# A minibinder against a bacterial aminoglycoside 6'-N-acetyltransferase

Target sequence: MSDTPATSPGQPAMKLRPATPADLDLLRHWDEQPHVIAADPNDDWGWEMELARNPDWREQLIAELDSRPIGFMQIINPALEDSHYWGDVPENLRAIDIWIGEARDLGRGYGTRMMELALDRCFADPAVTAVLIDPLASNVRAHRFYERIGFRFLERRRFGEDDCFVFRLERAEYSYK

Starting binder, a 69-residue minibinder: PGYFTADYYRKQLKKFMKKKGITKVSPEIIKSFFEKLKEKGIAKNAENLAKSYGFKSEEEFFEYLGKNF

Predicted structure:
């Protein structure tokens, strides 16, 4: 360590915290952003109802950079989710949704940091052996992003109105990144 | 999202009604909508969905879906 006091670190800290009803206006604002709409044009997140409930099969999380909200993540156990979105699947899985709220925060490596925090969270449960994600088939930038993290293309699949690619990341492959 | 929310189903119900030329929502219309989804293998029955969203009953869920029509 040098004899001179170092300046404060320049790298902002990132954390995931639970989304709460206090985030309602923020999440509605992010829903209206063109890049968010383009990634998810047919969804209705139902924020008013969903932020008021906390089912055991779901975490809804705000990503913060030094206390500034920058994005949203959802982690679910698709075997326990009652709308049957993923169909019949084994209980060893998690599924992730991720987006960055403001356009100015795109292209800064934040998505990678958010995904790493979420994957660490998923794989902290030793029963979880793989993670799924379902970007639109048309969203080539998202496909390349997930591939860089280590996800592999599994199949093309329709979820409601959305034509998606399903990507999968095995625990074993995450451990060797 | 990685699941369908109650509000997603309200959005789909509005599309169903527009396609069929139905202008007034009712519990019978909502029930018919969910029966169509179940016949197509797209959704579980409405009572199970109501429980998953925290409604006390299918009737309470249908009242929620019909709000602000």
């Amino acid at each position: 360590m040098s004899d001179t006091p170092a300046t404060s670190p320049g790298q902002p800290a990132m954390k995931l915290r639970p989304a709460t009803p206090a985030d309602l206006d923020l999440l509605r604002h992010w829903d209206e952003q063109p890049h968010v709409i383009a990634a998810d044009p047919n969804d209705d997140w139902g924020w008013e109802m969903e932020l008021a409930r906390n089912p055991d099969w779901r975490e809804q999380l705000i990503a913060e950079l030094d206390s500034r909200p920058i994005g949203f993540m959802q982690i679910i156990n698709p075997a326990l989710e009652d709308s049957h979105y993923w169909g019949d699947v084994p209980e060893n899985l998690r599924a992730i949704d991720i987006w960055i709220g403001e356009a100015r925060d795109l292209g800064r490596g934040y998505g990678t940091r958010m995904m790493e925090l979420a994957l660490d969270r998923c794989f902290a449960d030793p029963a979880v052996t793989a993670v799924l994600i379902d970007p639109l088939a048309s969203n080539v930038r998202a496909h390349r992003f997930y591939e860089r993290i280590g996800f592999r293309f599994l199949e093309r699949r329709r979820f409601g109105e959305d034509d998606c690619f399903v990507f999968r990341l095995e625990r074993a492959e995450y451990s060797y990144k | 999202p990685g699941y369908f929310t109650a509000d997603y189903y309200r959005k789909q119900l509005k599309k169903f009604m527009k396609k069929k030329g139905i202008t007034k929502v009712s519990p019978e219309i909502i029930k018919s909508f969910f029966e169509k989804l179940k016949e197509k293998g797209i959704a579980k029955n409405a009572e199970n969905l109501a429980k998953s969203y925290g409604f006390k009953s299918e009737e309470e869920f249908f009242e929620y879906l019909g709000k602000n029509f």

The site on the acetyltransferase was made largely of loops and was rich in acidic residues, including Asp43, Asp44, Asp82 and Glu161. The binder's N-terminal loop lay against target Trp45, Trp57 and Tyr85, with its helices making further contacts nearby.

All structures and outcomes here were computed, and none was tested by experiment. Each round altered the best design so far, called the template, and was judged against it.

## Round 1: p.Phe4Tyr

Binder Phe4, in the N-terminal loop, packed against target Ser83, Tyr85 and Gly160, and its backbone hydrogen-bonded to Ser83. In the p.Phe4Tyr variant, predicted binding was stronger than in the template, and the change was kept.

Tyr4 preserved the Ser83 and Tyr85 contacts and hydrogen-bonded to the Gly160 backbone. The hydroxyl probably supplied a polar anchor without sacrificing the ring's fit.

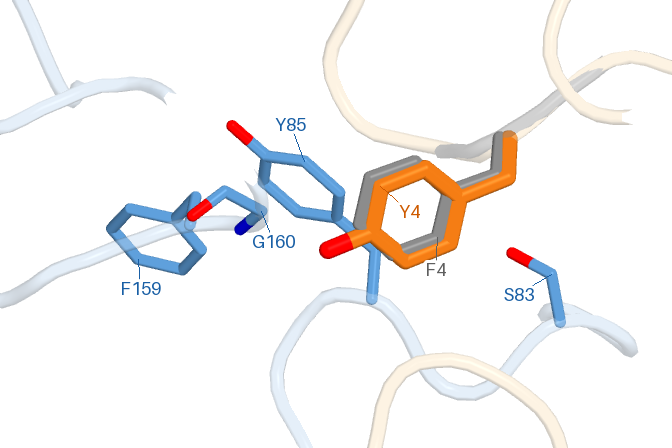
The p.Phe4Tyr change beside target Ser83, Tyr85, Phe159 and Gly160, with the old side chain gray, the new one orange and target residues blue. Throughout, dashed lines are the polar contacts of just the one model drawn; the text goes by what most predictions agree on, which may be fewer bonds.

## Round 2: p.Lys15Gly

Binder Lys15, in helix 1, lay against target Glu161 and formed a salt bridge with it. With p.Lys15Gly in place, modelled binding was weaker, so lysine stayed.

Gly15 had no lasting contact with the target. Losing the charge pair was the likely cost, although glycine can also destabilize a helix.

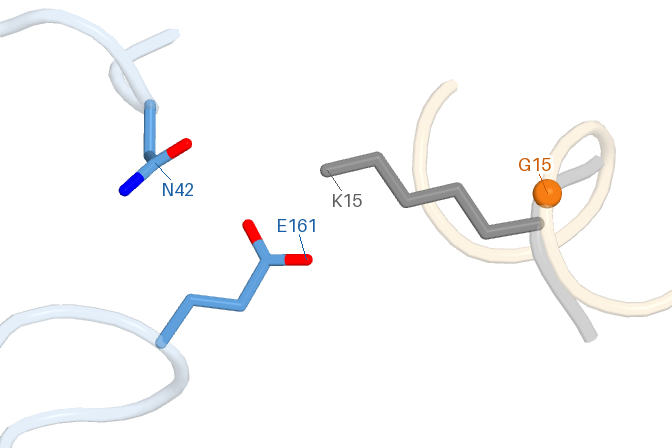
The p.Lys15Gly change with target Asn42 and Glu161.

## Round 3: p.Ser52Ala

Binder Ser52, in helix 3, touched target Asp82 and made a backbone hydrogen bond to Arg53. With p.Ser52Ala in place, the binder was predicted to outbind the template and replaced it.

Ala52 kept only the Asp82 contact. Elsewhere, binder Lys11 gained a salt bridge to target Asp44 and binder Asn45 bonded to the target's Ser83 backbone, while binder Tyr3 lost touch with target Glu50. Alanine favors helices and may have helped by settling helix 3.

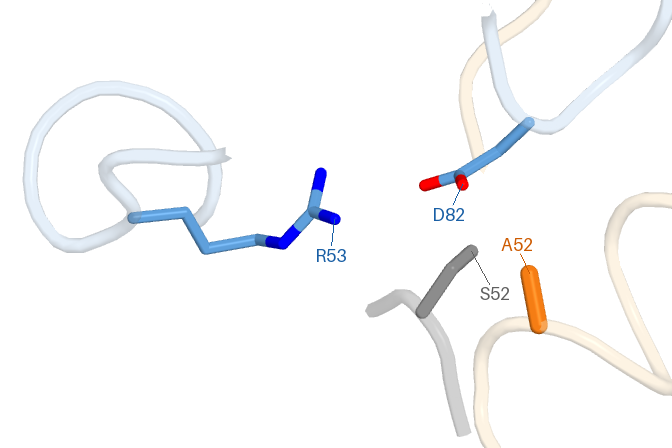
The p.Ser52Ala change with target Arg53 and Asp82.

## Round 4: p.Asp7Gly

Binder Asp7, in helix 1, rested on target Gly46, close to the like charge of Asp44. In the p.Asp7Gly variant, computed binding was about as strong as in the template, which was retained.

Gly7 only grazed those residues. Binder Lys11 traded its Asp44 salt bridge for a hydrogen bond to the target's Asp43 backbone, and binder Tyr3 regained its bond to Glu50. Any relief from repulsion may have been offset by lost contacts.

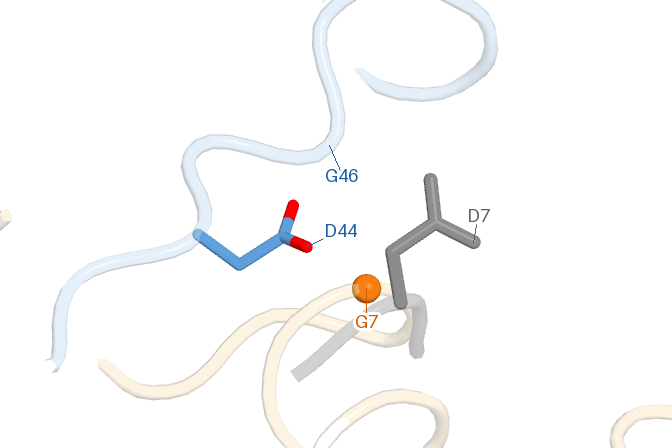
The p.Asp7Gly change with target Asp44 and Gly46.

## Round 5: p.Lys40Leu

Binder Lys40, in helix 2, formed a salt bridge with target Glu161. With p.Lys40Leu in place, predicted binding was about the same, and the template stood.

Leu40 packed against Glu161, which also gained a hydrogen bond from binder Gln12. These contacts perhaps compensated for the missing charge.

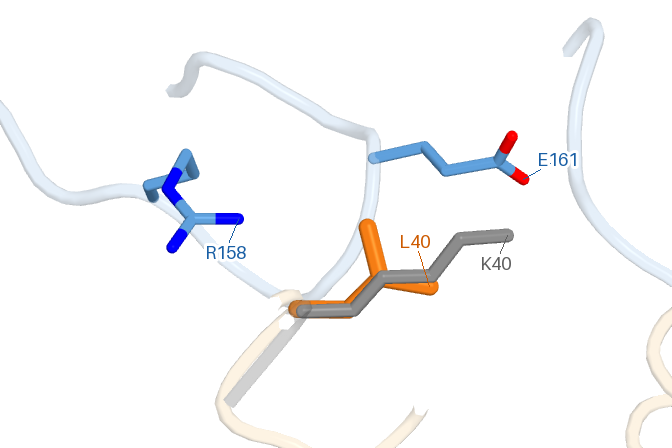
The p.Lys40Leu change with target Arg158 and Glu161.

## Round 6: p.Tyr4Lys

Binder Tyr4 sat against target Ser83 and Tyr85, with hydrogen bonds to Ser83 and the Gly160 backbone. With p.Tyr4Lys in place, the binder was expected to underperform the template, so tyrosine remained.

Lys4 touched target Glu81 and Tyr85 and formed a salt bridge with Asp97, but lost the Ser83 and Gly160 bonds. The position seemed to suit a ring better than a flexible, charged chain.

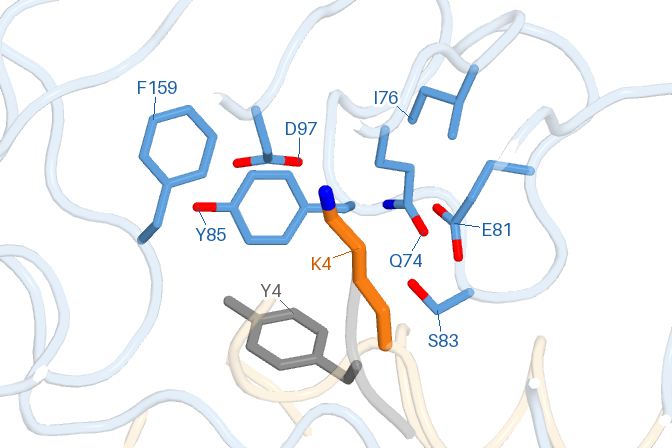
The p.Tyr4Lys change with target Gln74, Ile76, Glu81, Ser83, Tyr85, Asp97 and Phe159.

## Round 7: p.Asp7Gly and p.Lys40Leu

Binder Asp7 still lay near target Asp44 and Gly46, and binder Lys40 still paired with target Glu161. In the double variant, modelled binding was stronger, and both changes entered the template.

Gly7 made little contact, while Leu40 packed against Glu161 and added a backbone hydrogen bond to target Arg158. Binder Pro1 gained packing against target Asp134, Pro135 and Asp162, though the Lys11 salt bridge disappeared. Neither change had helped alone, which suggested that together they let the binder seat differently.

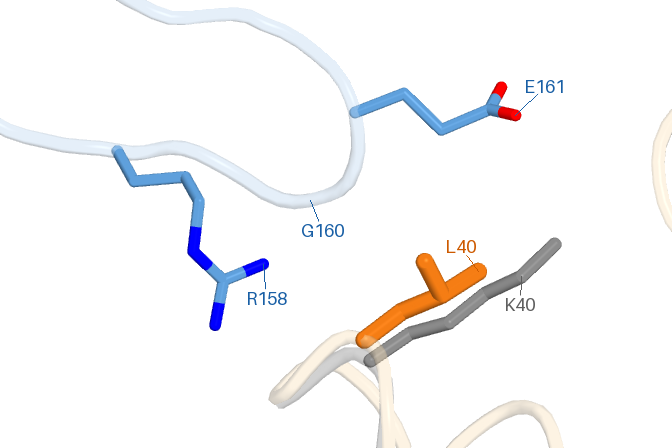
The p.Lys40Leu change with target Arg158, Gly160 and Glu161.

## Round 8: p.Gly2Thr

Binder Gly2, in the N-terminal loop, hydrogen-bonded to target Asp43 through its backbone. With p.Gly2Thr in place, computed binding was far weaker, and the change was rejected.

Thr2 added hydrogen bonds and packing among target Asp43, Asp44 and Trp45, but binder Pro1 came away from target Pro135, Asp162 and Cys164. The branched side chain probably disturbed a loop arrangement that glycine allowed.

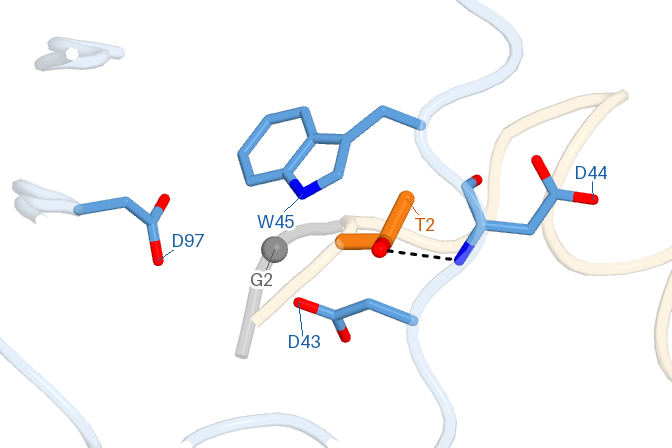
The p.Gly2Thr change with target Asp43, Asp44, Trp45 and Asp97.

## Round 9: p.Pro1Arg

Binder Pro1 nestled against target Asp134, Pro135, Asp162 and Cys164. With p.Pro1Arg in place, the binder was predicted to fall short of the template, so proline stayed.

Arg1 kept those neighbors and formed salt bridges with target Asp40, Asp43, Asp134 and Asp162. These gains did not explain the outcome. Possibly the cost of stripping water from so many charges, or the loss of proline's rigidity, outweighed them.

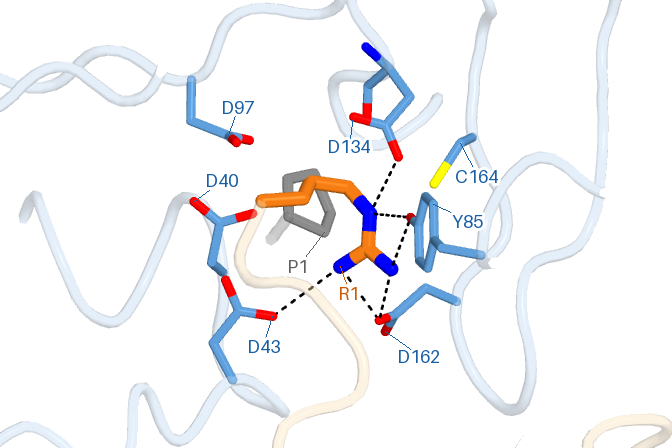
The p.Pro1Arg change with target Asp40, Asp43, Tyr85, Asp97, Asp134, Asp162 and Cys164.

## Round 10: p.Ala6Met and p.Ile42Tyr

Binder Ala6, in helix 1, brushed target Met49, and binder Ile42, in helix 3, brushed target Gly160. In the double variant, predicted binding was much weaker, and neither change was kept.

Both larger side chains packed against those partners, but binder Tyr3 lost its hold on target Trp57 and Arg58. The added bulk may have shifted the binder, though neither change could be singled out.

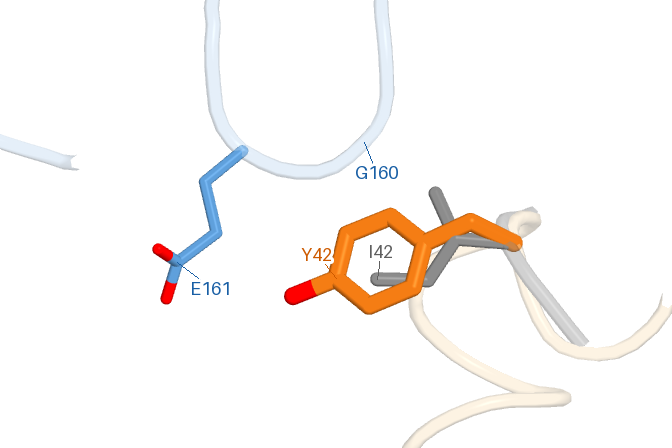
The p.Ile42Tyr change with target Gly160 and Glu161.

## Round 11: p.Tyr9Phe

Binder Tyr9, in helix 1, had no persistent target contact. With p.Tyr9Phe in place, modelled binding was about the same, and the template was unchanged.

Phe9 also stayed clear of the target, so the hydroxyl seemed dispensable.

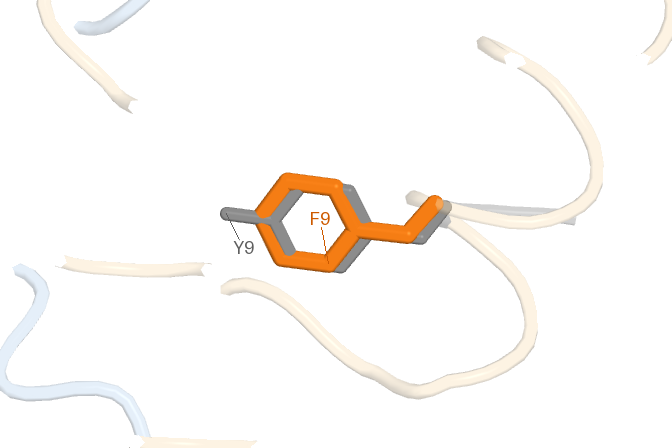
The p.Tyr9Phe change, with no target residue near enough to draw.

## Round 12: p.Gly2Thr and p.Tyr53Met

Binder Gly2 bonded to target Asp43, while binder Tyr53, in helix 3, packed against target Met49 and hydrogen-bonded to Glu50. With both changes in place, the binder was expected to underperform the template and was set aside.

Met53 lost the tyrosine's contacts. Thr2 packed against target Asp43, Asp44 and Trp45, and binder Pro1 again left Pro135, Asp162 and Cys164. Since p.Gly2Thr had been harmful alone, the methionine's contribution remained unclear.

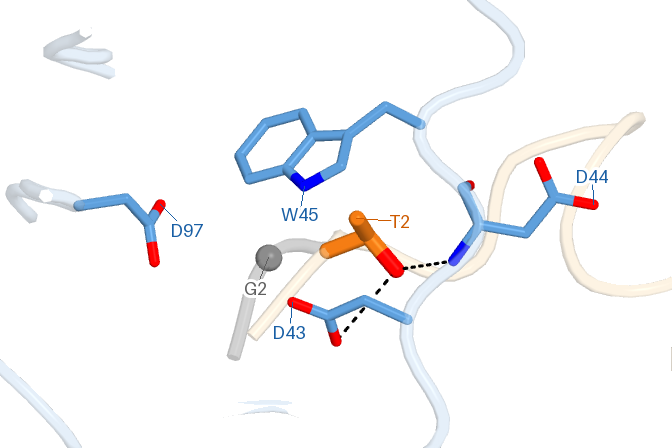
The p.Gly2Thr change with target Asp43, Asp44, Trp45 and Asp97.

## Round 13: p.Gly2Thr and p.Asn48Tyr

Binder Gly2 had its bond to target Asp43, and binder Asn48, in helix 3, lay against target Ser83 and His84, hydrogen-bonding to the Ser83 backbone. In the double variant, computed binding was far weaker, and both changes were discarded.

Each new residue touched its predecessor's partners but lacked the hydrogen bond, and binder Pro1 lost target Pro135. Threonine alone could have accounted for the decline, leaving the effect of Tyr48 unresolved.

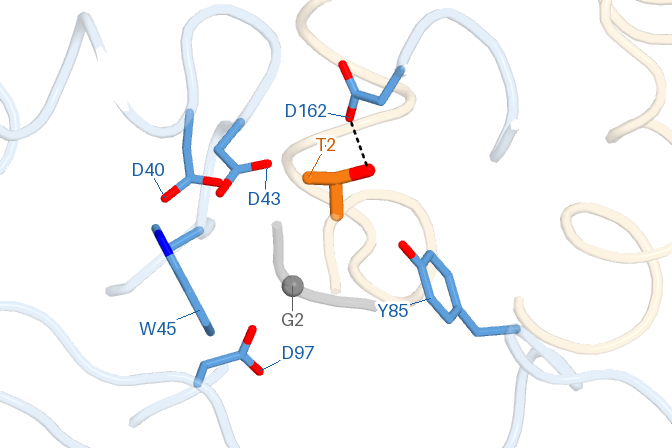
The p.Gly2Thr change with target Asp40, Asp43, Trp45, Tyr85, Asp97 and Asp162.

## Round 14: p.Arg10Lys

Binder Arg10, in helix 1, made no sustained contact with the target. With p.Arg10Lys in place, predicted binding was essentially unchanged, and arginine was retained.

Lys10 likewise found no partner. Exchanging one positive side chain for another probably mattered little here.

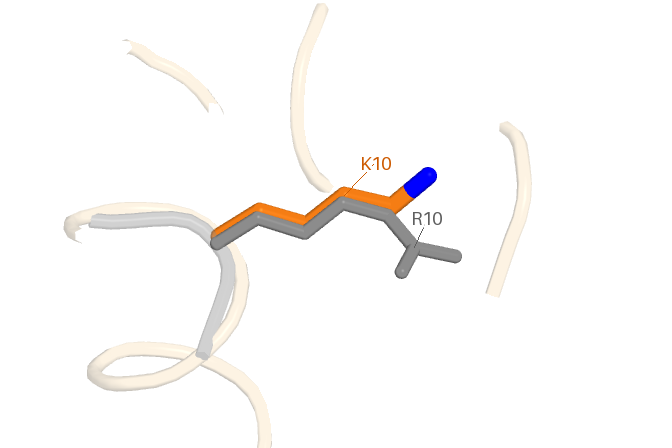
The p.Arg10Lys change, with no target residue near enough to draw.

## Round 15: p.Leu40Tyr

Binder Leu40 packed against target Glu161 and made a backbone hydrogen bond to Arg158. With p.Leu40Tyr in place, the binder was predicted to bind less well than the template, so leucine stayed.

Tyr40 still touched Glu161, but the Arg158 bond was gone, as was binder Tyr8's contact with target Asn42. The ring may have been too bulky for a close approach.

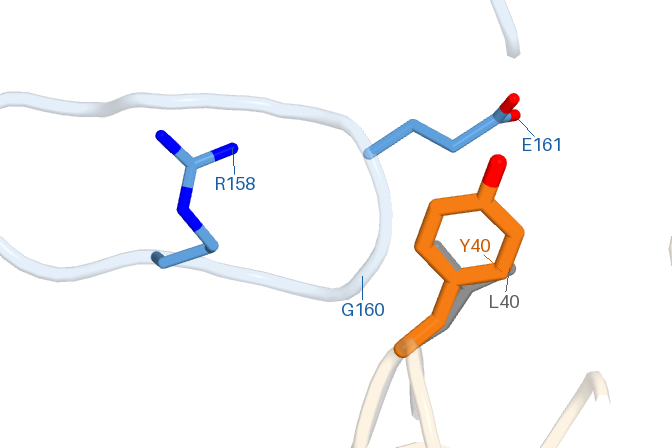
The p.Leu40Tyr change with target Arg158, Gly160 and Glu161.

## The final design

The best design came from round 7 and carried p.Phe4Tyr, p.Asp7Gly, p.Lys40Leu and p.Ser52Ala. Its interface was modelled with confidence, and its predicted binding was far stronger than that of the starting binder.

Final sequence: PGYYTAGYYRKQLKKFMKKKGITKVSPEIIKSFFEKLKELGIAKNAENLAKAYGFKSEEEFFEYLGKNF

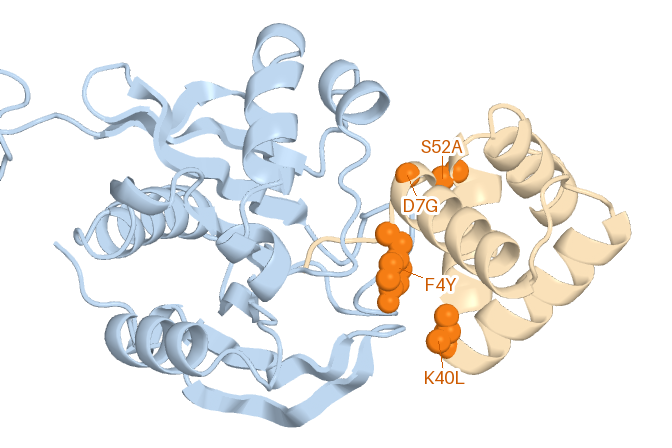
The final complex, with the target pale blue, the binder pale orange and side chains that differ from the start as orange spheres.

## What the target asked of a binder

The predictions favored an interface anchored by the binder's N-terminal loop: a compact proline at position 1, glycine at 2, and a tyrosine at 4 able to pack against target Tyr85 and reach the Gly160 backbone. Binder Tyr3, never varied, lay against target Trp57 and Arg58 and hydrogen-bonded to Glu50 and Arg58.

In the helices, they favored lysine at binder position 15 opposite target Glu161, alanine at 52 against target Asp82, and glycine at 7 together with leucine at 40. Binder positions 9 and 10 tolerated conservative changes.

They disfavored threonine at position 2, tyrosine at 40, and added bulk at 6 and 42 together. Although the site was acidic, arginine at 1 and lysine at 4 both lowered predicted binding despite forming salt bridges. Preserving the fit of the loop appeared to matter more than adding contacts.